The starting design is a 69-residue minibinder set against an EthD domain-containing protein from Eurotiomycetes. Every structure and binding effect described here comes from computation, and none has been measured.

Target sequence: MASHARQPYIRIQWFLKRKEGMSPEHFHAYWAKEHADFALSLPGFKQIAKRYTQYQEKAKVLGLPLIVGSDGQPFDGTAEMLVESVEEYVKHMSQDEIVQAIIKDAANFMGEGAHVMVGYETLQLGEPVPGLPKDNHFRL

Starting design: MKKYTNEELDEGIVPMLRLAREQPKEFKRLVKEDPEVKNLYDSIRVHLRRKFPFHALSVLVPFKEALNS

Structure prediction before any mutation:
């Protein structure tokens, strides 16, 4: 059953702003390459993050801005991470060396005012994410 | 009330997090009873919300958990 199905993972969604004085082109290049390489190199990251994606570029065919809405361009991009346990994510990512490393890397490209959302997905159309448990029911 | 540079706040994050994780009752007591610790802690929270939302889950959640211990 595809519709109305709560997915057996938690989505963490970051909404990013570029560092003051940094061009959009430099921000997106650093985020897509240097930051992504850095994140994937963190000890245990690939075991905790079951999916990690970055939304960086608008669809050129429509001529629309990156963010379409009433209040301009509040963010420069958004990143998605799917995890099986927020508790394990927090425990792992709160380790001293990981916190210090992220502080250092974020200073290269991140501006103020970014946001994070944490929640469940309800699948209304399409297939479940490959490689995640299909029979696992999460209850809050 | 002492003001901290961004560098001082960056350097204070991990020691404060370690205190909250390893000695949550002492962390809770100091944040409530020691004005210098409270000022540093409050400054770190503001700094994290402004600068490092990547750490909102990994640092602010452990702080909240320790205060509720």
């Amino acid at each position: 059953m595809a519709s109305h199905a709560r997915q057996p993972y938690i989505r963490i969604q970051w909404f990013l702003k570029r560092k003051e004085g940094m061009s959009p082109e430099h921000f997106h290049a650093y985020w897509a390459k240097e930051h992504a390489d850095f994140a994937l190199s963190l000890p245990g990251f690939k075991q905790i993050a079951k999916r990690y994606t970055q939304y960086q570029e608008k669809a050129k065919v429509l001529g629309l801005p990156l963010i379409v809405g009433s209040d301009g361009q509040p963010f420069d991009g958004t990143a998605e991470m799917l995890v099986e346990s927020v508790e394990e994510y927090v425990k792992h990512m709160s380790q001293d060396e990981i916190v210090q490393a992220i502080i250092k890397d974020a200073a290269n490209f991140m501006g103020e005012g970014a946001h994070v959302m944490v929640g469940y997905e309800t699948l209304q159309l399409g297939e479940p994410v490959p490689g995640l448990p299909k029979d696992n029911h999460f209850r809050l | 009330m002492k003001k901290y540079t961004n560098e001082e706040l960056d350097e204070g994050i991990v020691p404060m997090l370690r205190l909250a994780r390893e000695q949550p009752k002492e962390f809770k007591r100091l944040v409530k009873e020691d004005p210098e610790v409270k000022n540093l802690y409050d400054s770190i929270r503001v700094h994290l919300r402004r600068k490092f939302p990547f750490h909102a889950l990994s640092v602010l959640v452990p702080f909240k958990e320790a205060l509720n211990s």

The binder's first helix lies along a helical stretch of the target, with Arg18 and Arg21 forming salt bridges to target Asp96. From the third helix, Arg50 pairs with target Glu112. A loop carrying Phe52 leads into the fourth helix, where Phe54 sits among target Trp14, Leu16, Ile102, Phe109 and Met110.

Each step alters the parent sequence, meaning the best design so far, and is judged against it.

## Step 1: Position 18

In the binder's first helix, Arg18 pairs with target Asp96. Does predicted binding survive arginine 18 to isoleucine intact?

No, it weakens, and the parent sequence stands. The variant cannot be placed reliably on the target, so its contacts are unknown, though losing the charge pair is a plausible cause.

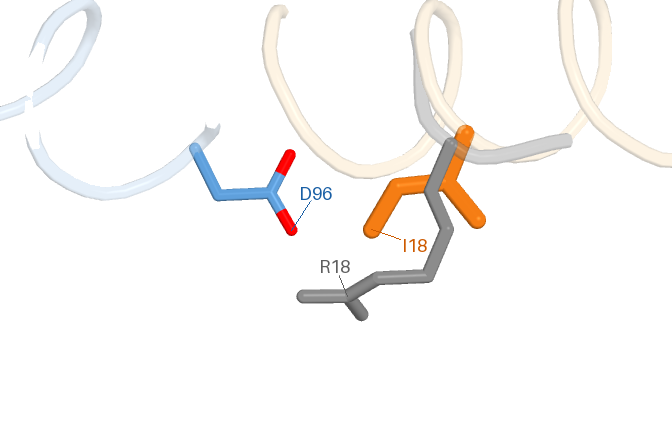
Arginine 18 to isoleucine, with the old side chain gray, the new one orange and target Asp96 blue. Throughout, dashed lines are the polar contacts of just the one model drawn; only those that persist from model to model count as bonds in the text.

## Step 2: Position 21

A turn along, binder Arg21 pairs with target Asp96 and hydrogen-bonds to the backbone of target Ser94. Should we expect arginine 21 to lysine to boost binding?

Yes, a boost is predicted, and Lys21 joins the parent sequence. It keeps both interactions, while binder Pro53 gains a backbone hydrogen bond to target Trp14 and binder Phe54 reaches target His35. The slimmer cation may let the binder settle better.

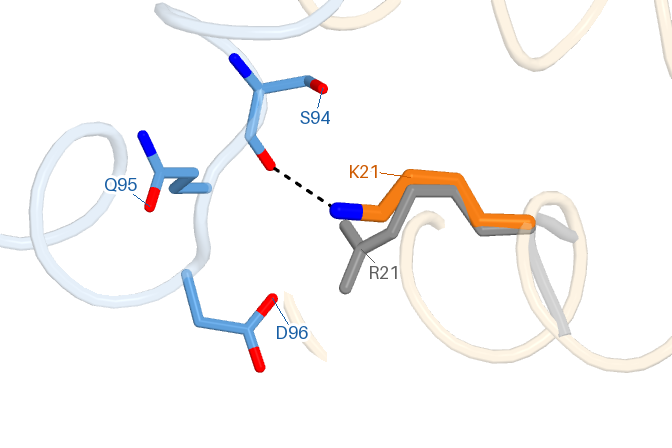
Arginine 21 to lysine, beside target Ser94, Gln95 and Asp96.

## Step 3: Position 18

Binder Arg18 still forms its salt bridge with target Asp96. Is modelled binding preserved on changing arginine 18 to leucine?

No, it is reduced, so arginine stays. Leucine only grazes Asp96, and an added hydrogen bond from binder Lys21 to target Ser94 does not compensate. Both hydrophobic replacements suggest that charge matters here.

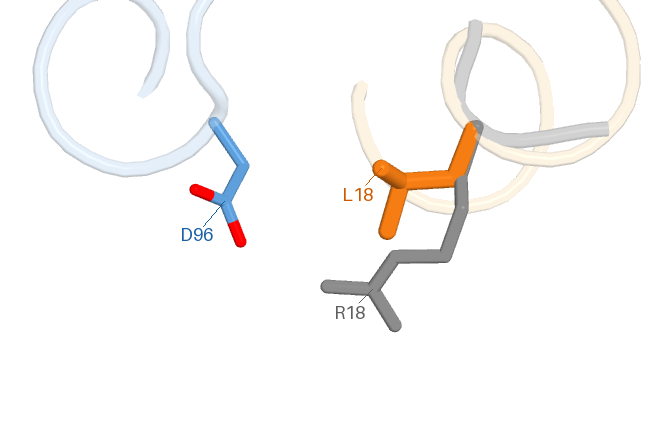
Arginine 18 to leucine, beside target Asp96.

## Step 4: Position 14

Val14, in the binder's first helix, rests against target Asp96, Val99 and Gln100. Is the valine 14 to tyrosine variant expected to keep, gain or lose binding?

It is expected to lose a great deal, and is set aside. No dependable placement emerges. The large ring may not fit where the helices meet.

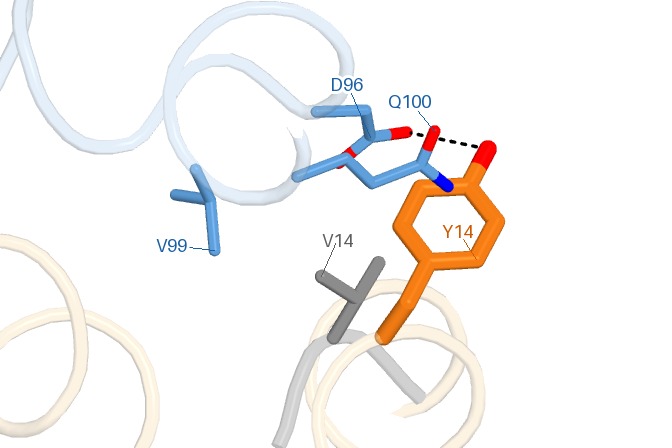
Valine 14 to tyrosine, with target Asp96, Val99 and Gln100.

## Step 5: Position 55

His55, in the binder's fourth helix, touches target Val99, Ile102 and Ile103 and hydrogen-bonds to the Val99 backbone. Does computed binding survive histidine 55 to isoleucine?

Yes, and it improves, so Ile55 is carried forward. It meets the same residues without the hydrogen bond, and binder Ser58 gains one to the backbone of target Met93. A nonpolar side chain probably suits this greasy patch better than a polar ring.

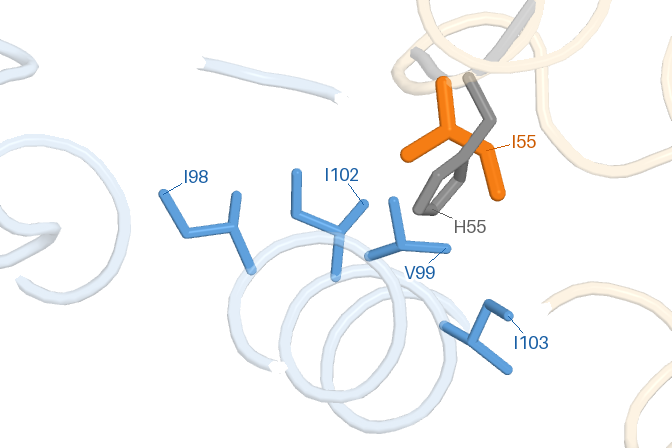
Histidine 55 to isoleucine, with target Val99, Ile102 and Ile103.

## Step 6: Position 58

Binder Ser58 lies against target Met93 and Ser94, hydrogen-bonded to the Met93 backbone. Is predicted binding preserved with serine 58 to alanine?

Yes, essentially preserved, and the parent sequence keeps serine. Alanine touches the same residues, and binder Phe54 gains a backbone hydrogen bond to target Tyr89. The hydroxyl appears dispensable.

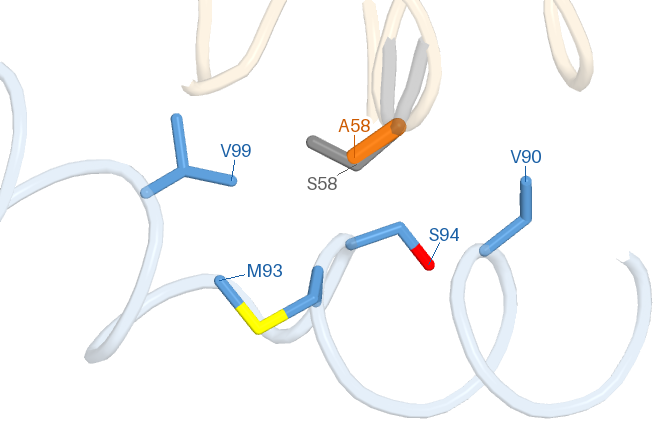
Serine 58 to alanine, beside target Met93 and Ser94.

## Step 7: Position 52

The binder's loop residue Phe52 leans on target Ile103 and Ala106. Should we expect phenylalanine 52 to glutamine to strengthen binding?

Yes, a gain is predicted, and Gln52 is adopted. It retains only Ile103. Binder Lys51 contacts target Glu112, and binder Lys21 trades its salt bridge for another hydrogen bond to target Ser94. Perhaps a flexible polar side chain lets the loop sit more comfortably, but the contacts give no clear explanation.

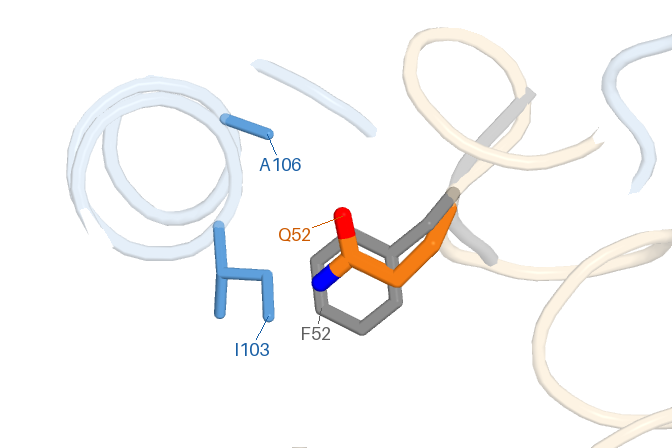
Phenylalanine 52 to glutamine, near target Ile103 and Ala106.

## Step 8: Position 55

Binder Ile55 covers target Val99, Ile102 and Ile103. Is isoleucine 55 to methionine predicted to keep, gain or lose binding?

A loss is predicted, so isoleucine remains. Methionine meets Val99 and Ile102 but misses Ile103. A compact, branched side chain probably fills this patch better than a long, flexible one.

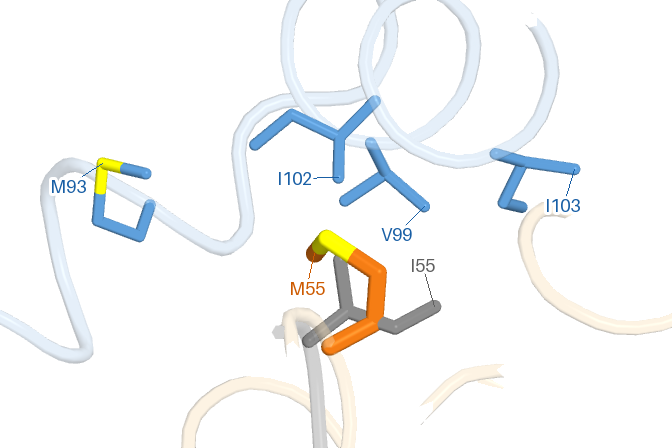
Isoleucine 55 to methionine, with target Val99, Ile102 and Ile103.

## Step 9: Positions 21, 50 and 53

Binder Lys21 hydrogen-bonds to target Ser94. Binder Arg50 pairs with target Glu112 and bonds backbone to backbone with Gly113, while binder Pro53 meets target Trp14, Met110 and Ala114. Does modelled binding survive lysine 21 to asparagine, arginine 50 to histidine and proline 53 to glutamate together?

No, it weakens sharply, and none is kept. Asn21 hardly reaches Ser94, His50 retains only the backbone bond, and Glu53 shifts to target His115. Binder Gln52 and Phe54 also lose target Ile103 and Phe109, respectively. Lost charge pairing and packing may both contribute, but no single change can be blamed.

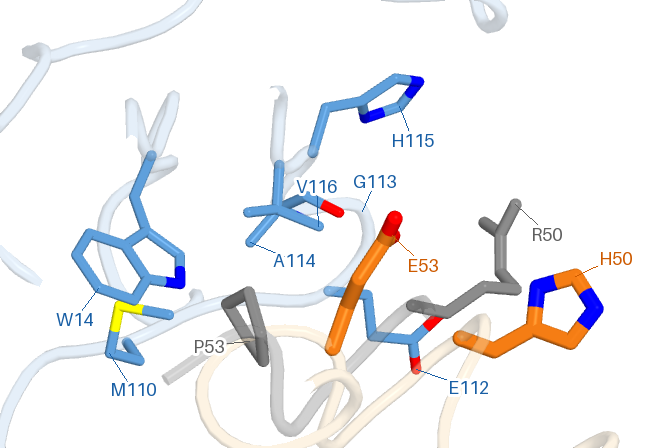
Proline 53 to glutamate and arginine 50 to histidine, with target Trp14, Glu112 and His115.

## Step 10: Positions 14, 21 and 54

Binder Val14 touches target Asp96, Val99 and Gln100, binder Lys21 bonds to target Ser94, and binder Phe54 fills the pocket around target Trp14. Should we expect a boost from valine 14 to phenylalanine, lysine 21 to serine and phenylalanine 54 to valine?

No, expect a steep decline, leaving the parent sequence unchanged. Phe14 gains target Ile103 as binder Ile13 loses it, Ser21 makes no lasting contact, and Val54 reaches only target Ile102 and Met110. An underfilled pocket is a plausible cause, though not isolated here.

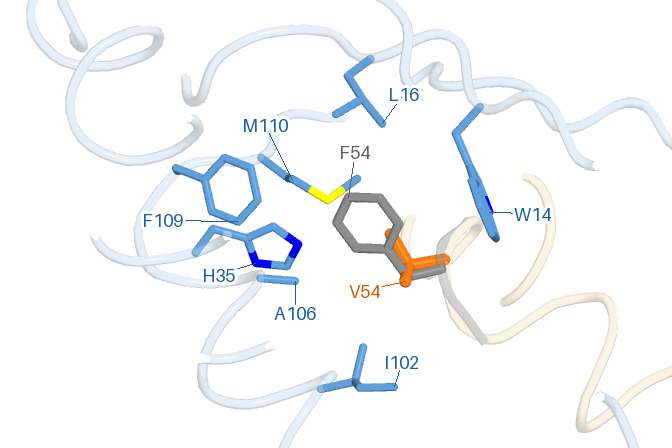
Phenylalanine 54 to valine, with target Trp14, Leu16, Ile102 and Met110.

## Step 11: Position 58

Binder Ser58 sits against target Met93 and Ser94. Is computed binding preserved with serine 58 to methionine?

No, it is reduced, and serine stays. Methionine additionally reaches target Tyr89 and Ile102, but the hydrogen bond to Met93 disappears and binder Leu57 loses Tyr89. Since alanine manages without that bond, crowding is the likelier cause.

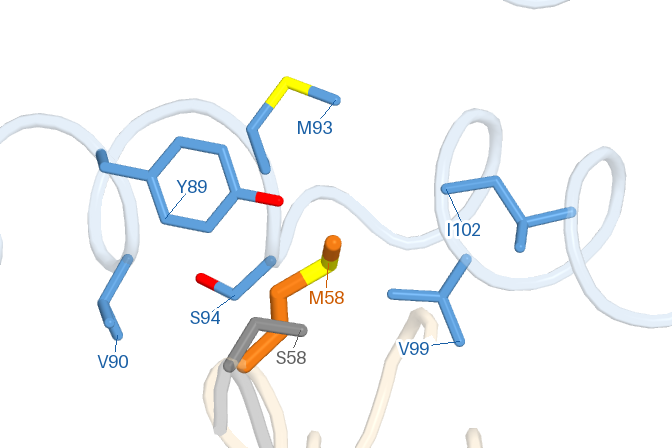
Serine 58 to methionine, with target Tyr89, Met93, Ser94 and Ile102.

## Step 12: Positions 49, 54 and 55

Binder Arg49, in the third helix, grazes target Ala114. Binder Phe54 occupies the pocket, and binder Ile55 covers target Val99, Ile102 and Ile103. With arginine 49 to glutamine, phenylalanine 54 to tyrosine and isoleucine 55 to valine, is binding expected to hold, rise or fall?

It is expected to rise, and all three enter the parent sequence. Tyr54 keeps most pocket contacts, exchanges target Ile102 for Ala79 and hydrogen-bonds to target Trp31. Gln49 and Val55 touch what their predecessors did. Binder Lys21 regains its salt bridge and binder Lys51 meets target Gly111, while binder Leu57 loses target Val118. The tyrosine hydroxyl may help by finding a polar partner in the pocket, but credit belongs to the set.

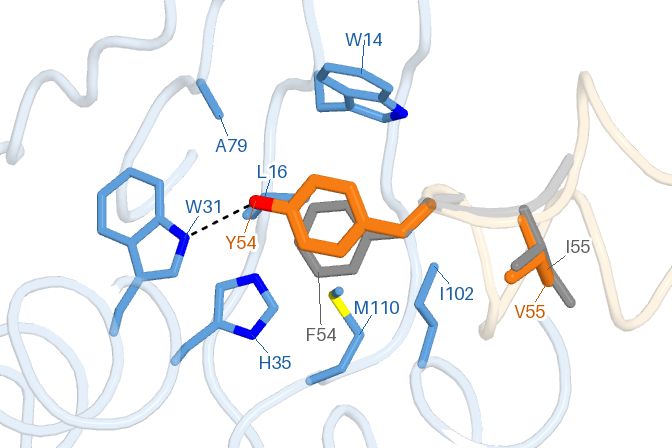
Phenylalanine 54 to tyrosine and isoleucine 55 to valine, with target Trp14, Trp31, Ala79 and Ile102.

## Step 13: Position 54

Binder Tyr54 now fills the pocket and bonds to target Trp31. Does predicted binding survive tyrosine 54 to glutamine intact?

No, it weakens, so tyrosine is retained. Glutamine hydrogen-bonds to target His35 but gives up the ring's packing, and binder Lys21 loses its salt bridge. A polar group alone seems insufficient here.

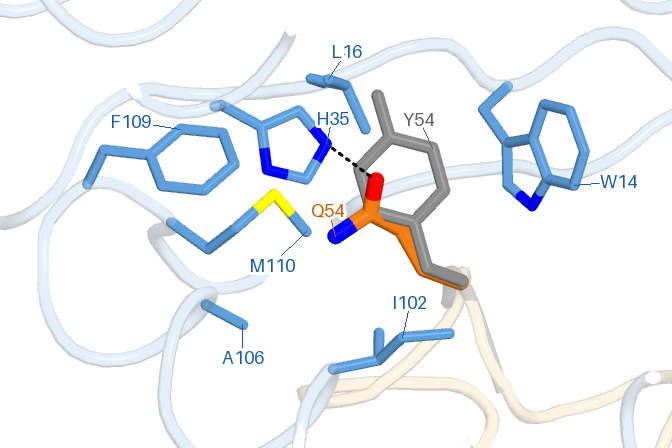
Tyrosine 54 to glutamine, with target Trp14, His35 and Phe109.

## Step 14: Positions 50, 53 and 54

Binder Arg50 pairs with target Glu112, binder Pro53 meets target Trp14, Met110 and Ala114, and binder Tyr54 holds the pocket. Should we expect tighter binding from arginine 50 to leucine, proline 53 to isoleucine and tyrosine 54 to valine?

No, expect a decline, and the set is dropped. Leu50 keeps the backbone bond to target Gly113 while binder Lys51 takes over the salt bridge. Ile53 lies against target Ala114, His115 and Val116, and Val54 touches only target Ile102 and Met110. The vacated pocket may again matter, although the effects cannot be separated.

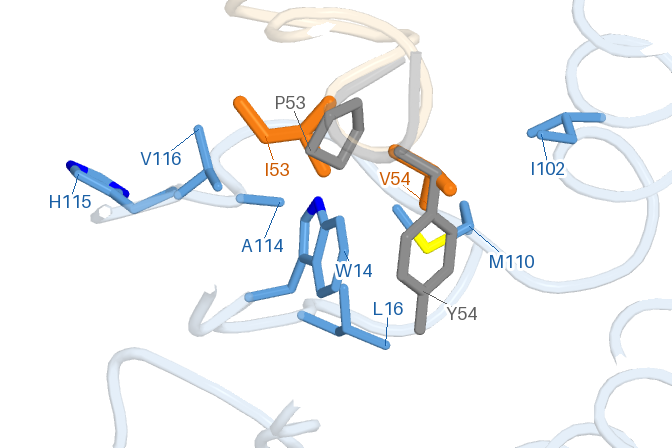
Tyrosine 54 to valine and proline 53 to isoleucine, with target Ile102, Met110, Ala114 and Val116.

## Step 15: Position 52

Binder Gln52 rests on target Ile103. Is modelled binding preserved with glutamine 52 to tyrosine?

No, it is reduced, and glutamine stays. Tyrosine adds target Ala106, but binder Asp10 loses Ile103 and binder Lys51 loses target Gly111 and Glu112. As with phenylalanine, a ring here may unsettle neighbouring contacts.

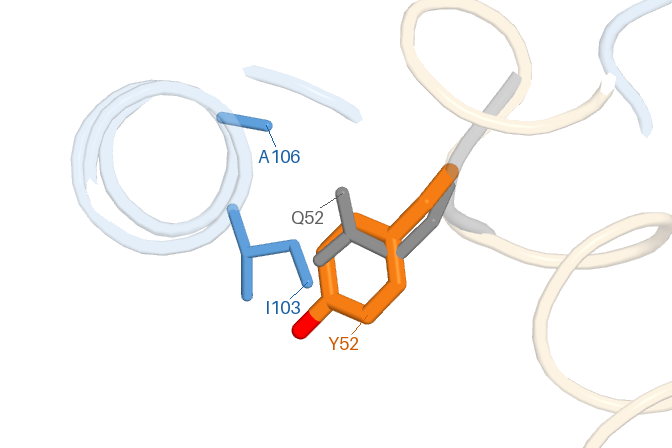
Glutamine 52 to tyrosine, near target Ile103 and Ala106.

## Step 16: Position 10

Asp10, in the binder's first helix, also touches target Ile103. Is the aspartate 10 to threonine variant expected to keep, gain or lose binding?

It is expected to lose binding and is not kept. Threonine only brushes Ile103. That may account for the decline, but gains elsewhere, including a salt bridge from binder Lys51 to target Glu112, leave the reason uncertain.

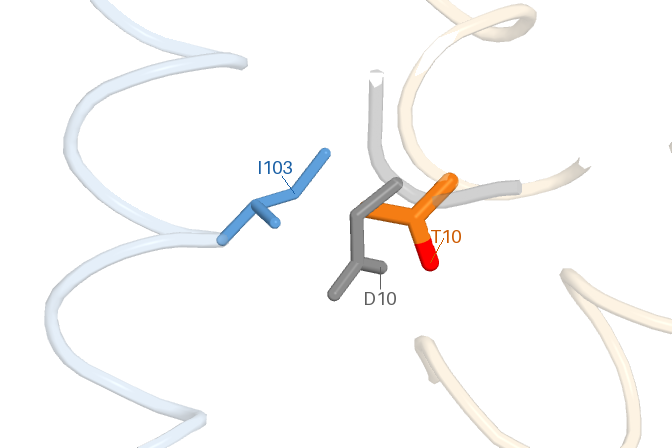
Aspartate 10 to threonine, beside target Ile103.

## Step 17: Position 52

Gln52 links the binder's loop to target Ile103. Does computed binding survive glutamine 52 to glycine intact?

No, it weakens, and the parent sequence stands. Glycine has no persistent contact, binder Tyr54 loses target Phe109, and binder Val59 loses target Val99. Removing the side chain probably costs packing and loosens the loop.

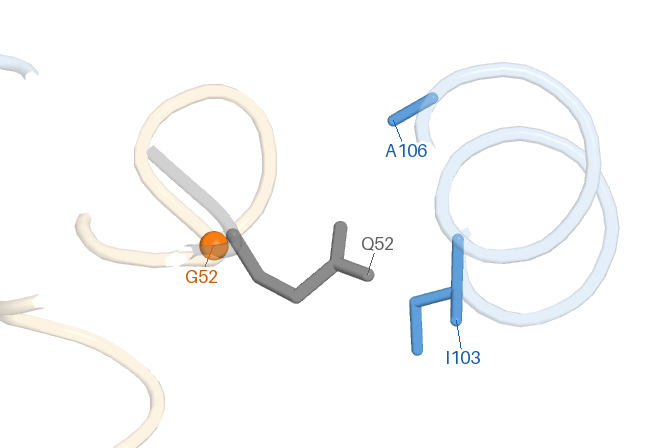
Glutamine 52 to glycine, near target Ile103 and Ala106.

## Step 18: Position 58

Binder Ser58 remains tucked against target Met93 and Ser94. Should we expect serine 58 to tyrosine to boost binding?

No, a decline is predicted, so serine remains. Tyrosine hydrogen-bonds to target Tyr89 and reaches target Ile102, yet binder Leu17 loses Ser94 and binder Arg50 loses its backbone bond to target Gly113. As with methionine, bulk seems to displace other contacts.

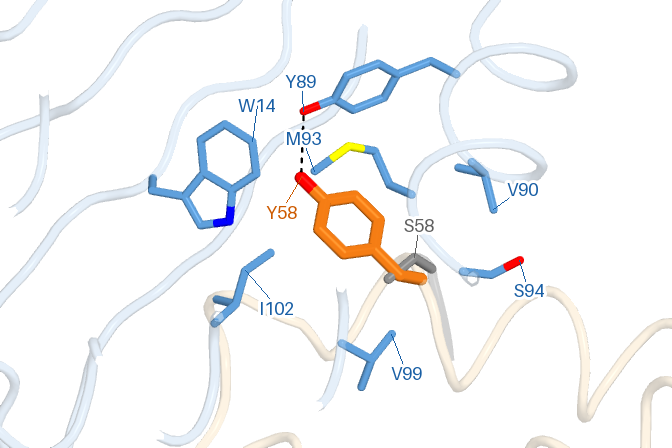
Serine 58 to tyrosine, with target Tyr89, Met93, Ser94 and Ile102.

## Step 19: Positions 17, 52 and 53

Binder Leu17 touches target Ser94, binder Gln52 touches target Ile103, and binder Pro53 meets target Trp14, Met110 and Ala114. Is predicted binding preserved with leucine 17 to histidine, glutamine 52 to valine and proline 53 to tryptophan?

No, it is greatly reduced, and none is adopted. His17 still meets Ser94, but Val52 finds no stable partner, and Trp53 keeps only Met110, losing the backbone hydrogen bond to Trp14. The entry to the fourth helix may be distorted, though no change is tested alone.

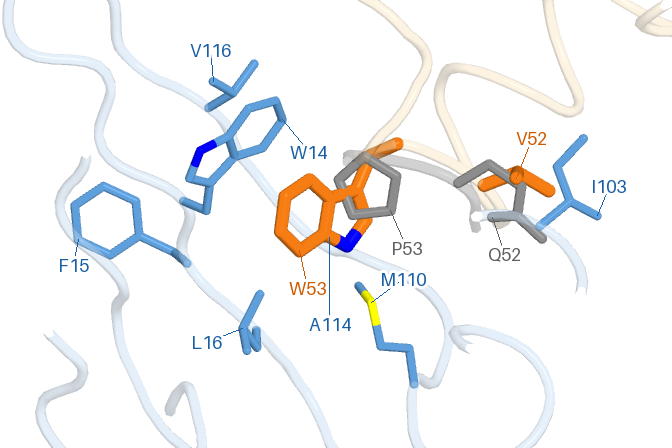
Proline 53 to tryptophan and glutamine 52 to valine, with target Trp14, Ile103, Met110 and Ala114.

## The resulting design

The best design is the parent sequence from step 12, predicted to bind far better than the start through a confidently modelled interface. It differs from the start by Lys21, Gln49, Gln52, Tyr54 and Val55.

Final sequence: MKKYTNEELDEGIVPMLRLAKEQPKEFKRLVKEDPEVKNLYDSIRVHLQRKQPYVALSVLVPFKEALNS

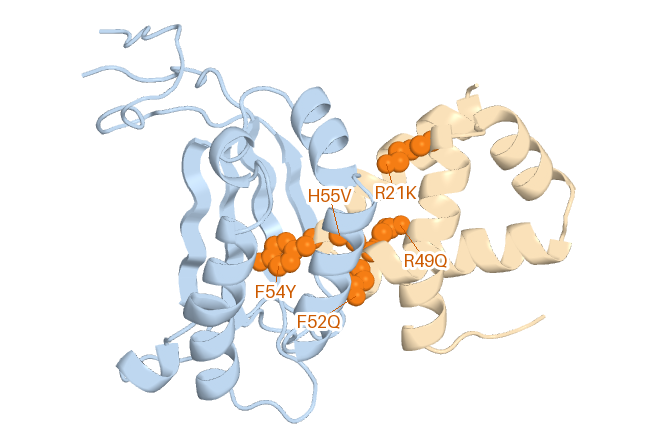
The final complex, with the target pale blue, the binder pale orange and side chains that differ from the start as orange spheres.

## What this target wants

The predictions favor an aromatic ring at binder position 54, filling the pocket lined by target Trp14, Leu16, Phe109 and Met110, where tyrosine can also bond to Trp31. Beside it, they favor a branched hydrophobic residue at 55 and a small one, serine or alanine, at 58. At loop position 52, glutamine outperforms aromatic rings and glycine. Binder Arg50 and Pro53 look worth keeping, though they are replaced only alongside other changes.

In the binder's first helix, the predictions favor Arg18 and Lys21 facing target Asp96, compact valine at 14 and aspartate at 10. They argue against hydrophobic replacements at 18, bulk at 14 or 58, and removing the ring at 54. A larger side chain can touch more of this target and still lower predicted binding, so each new contact must be weighed against what it displaces.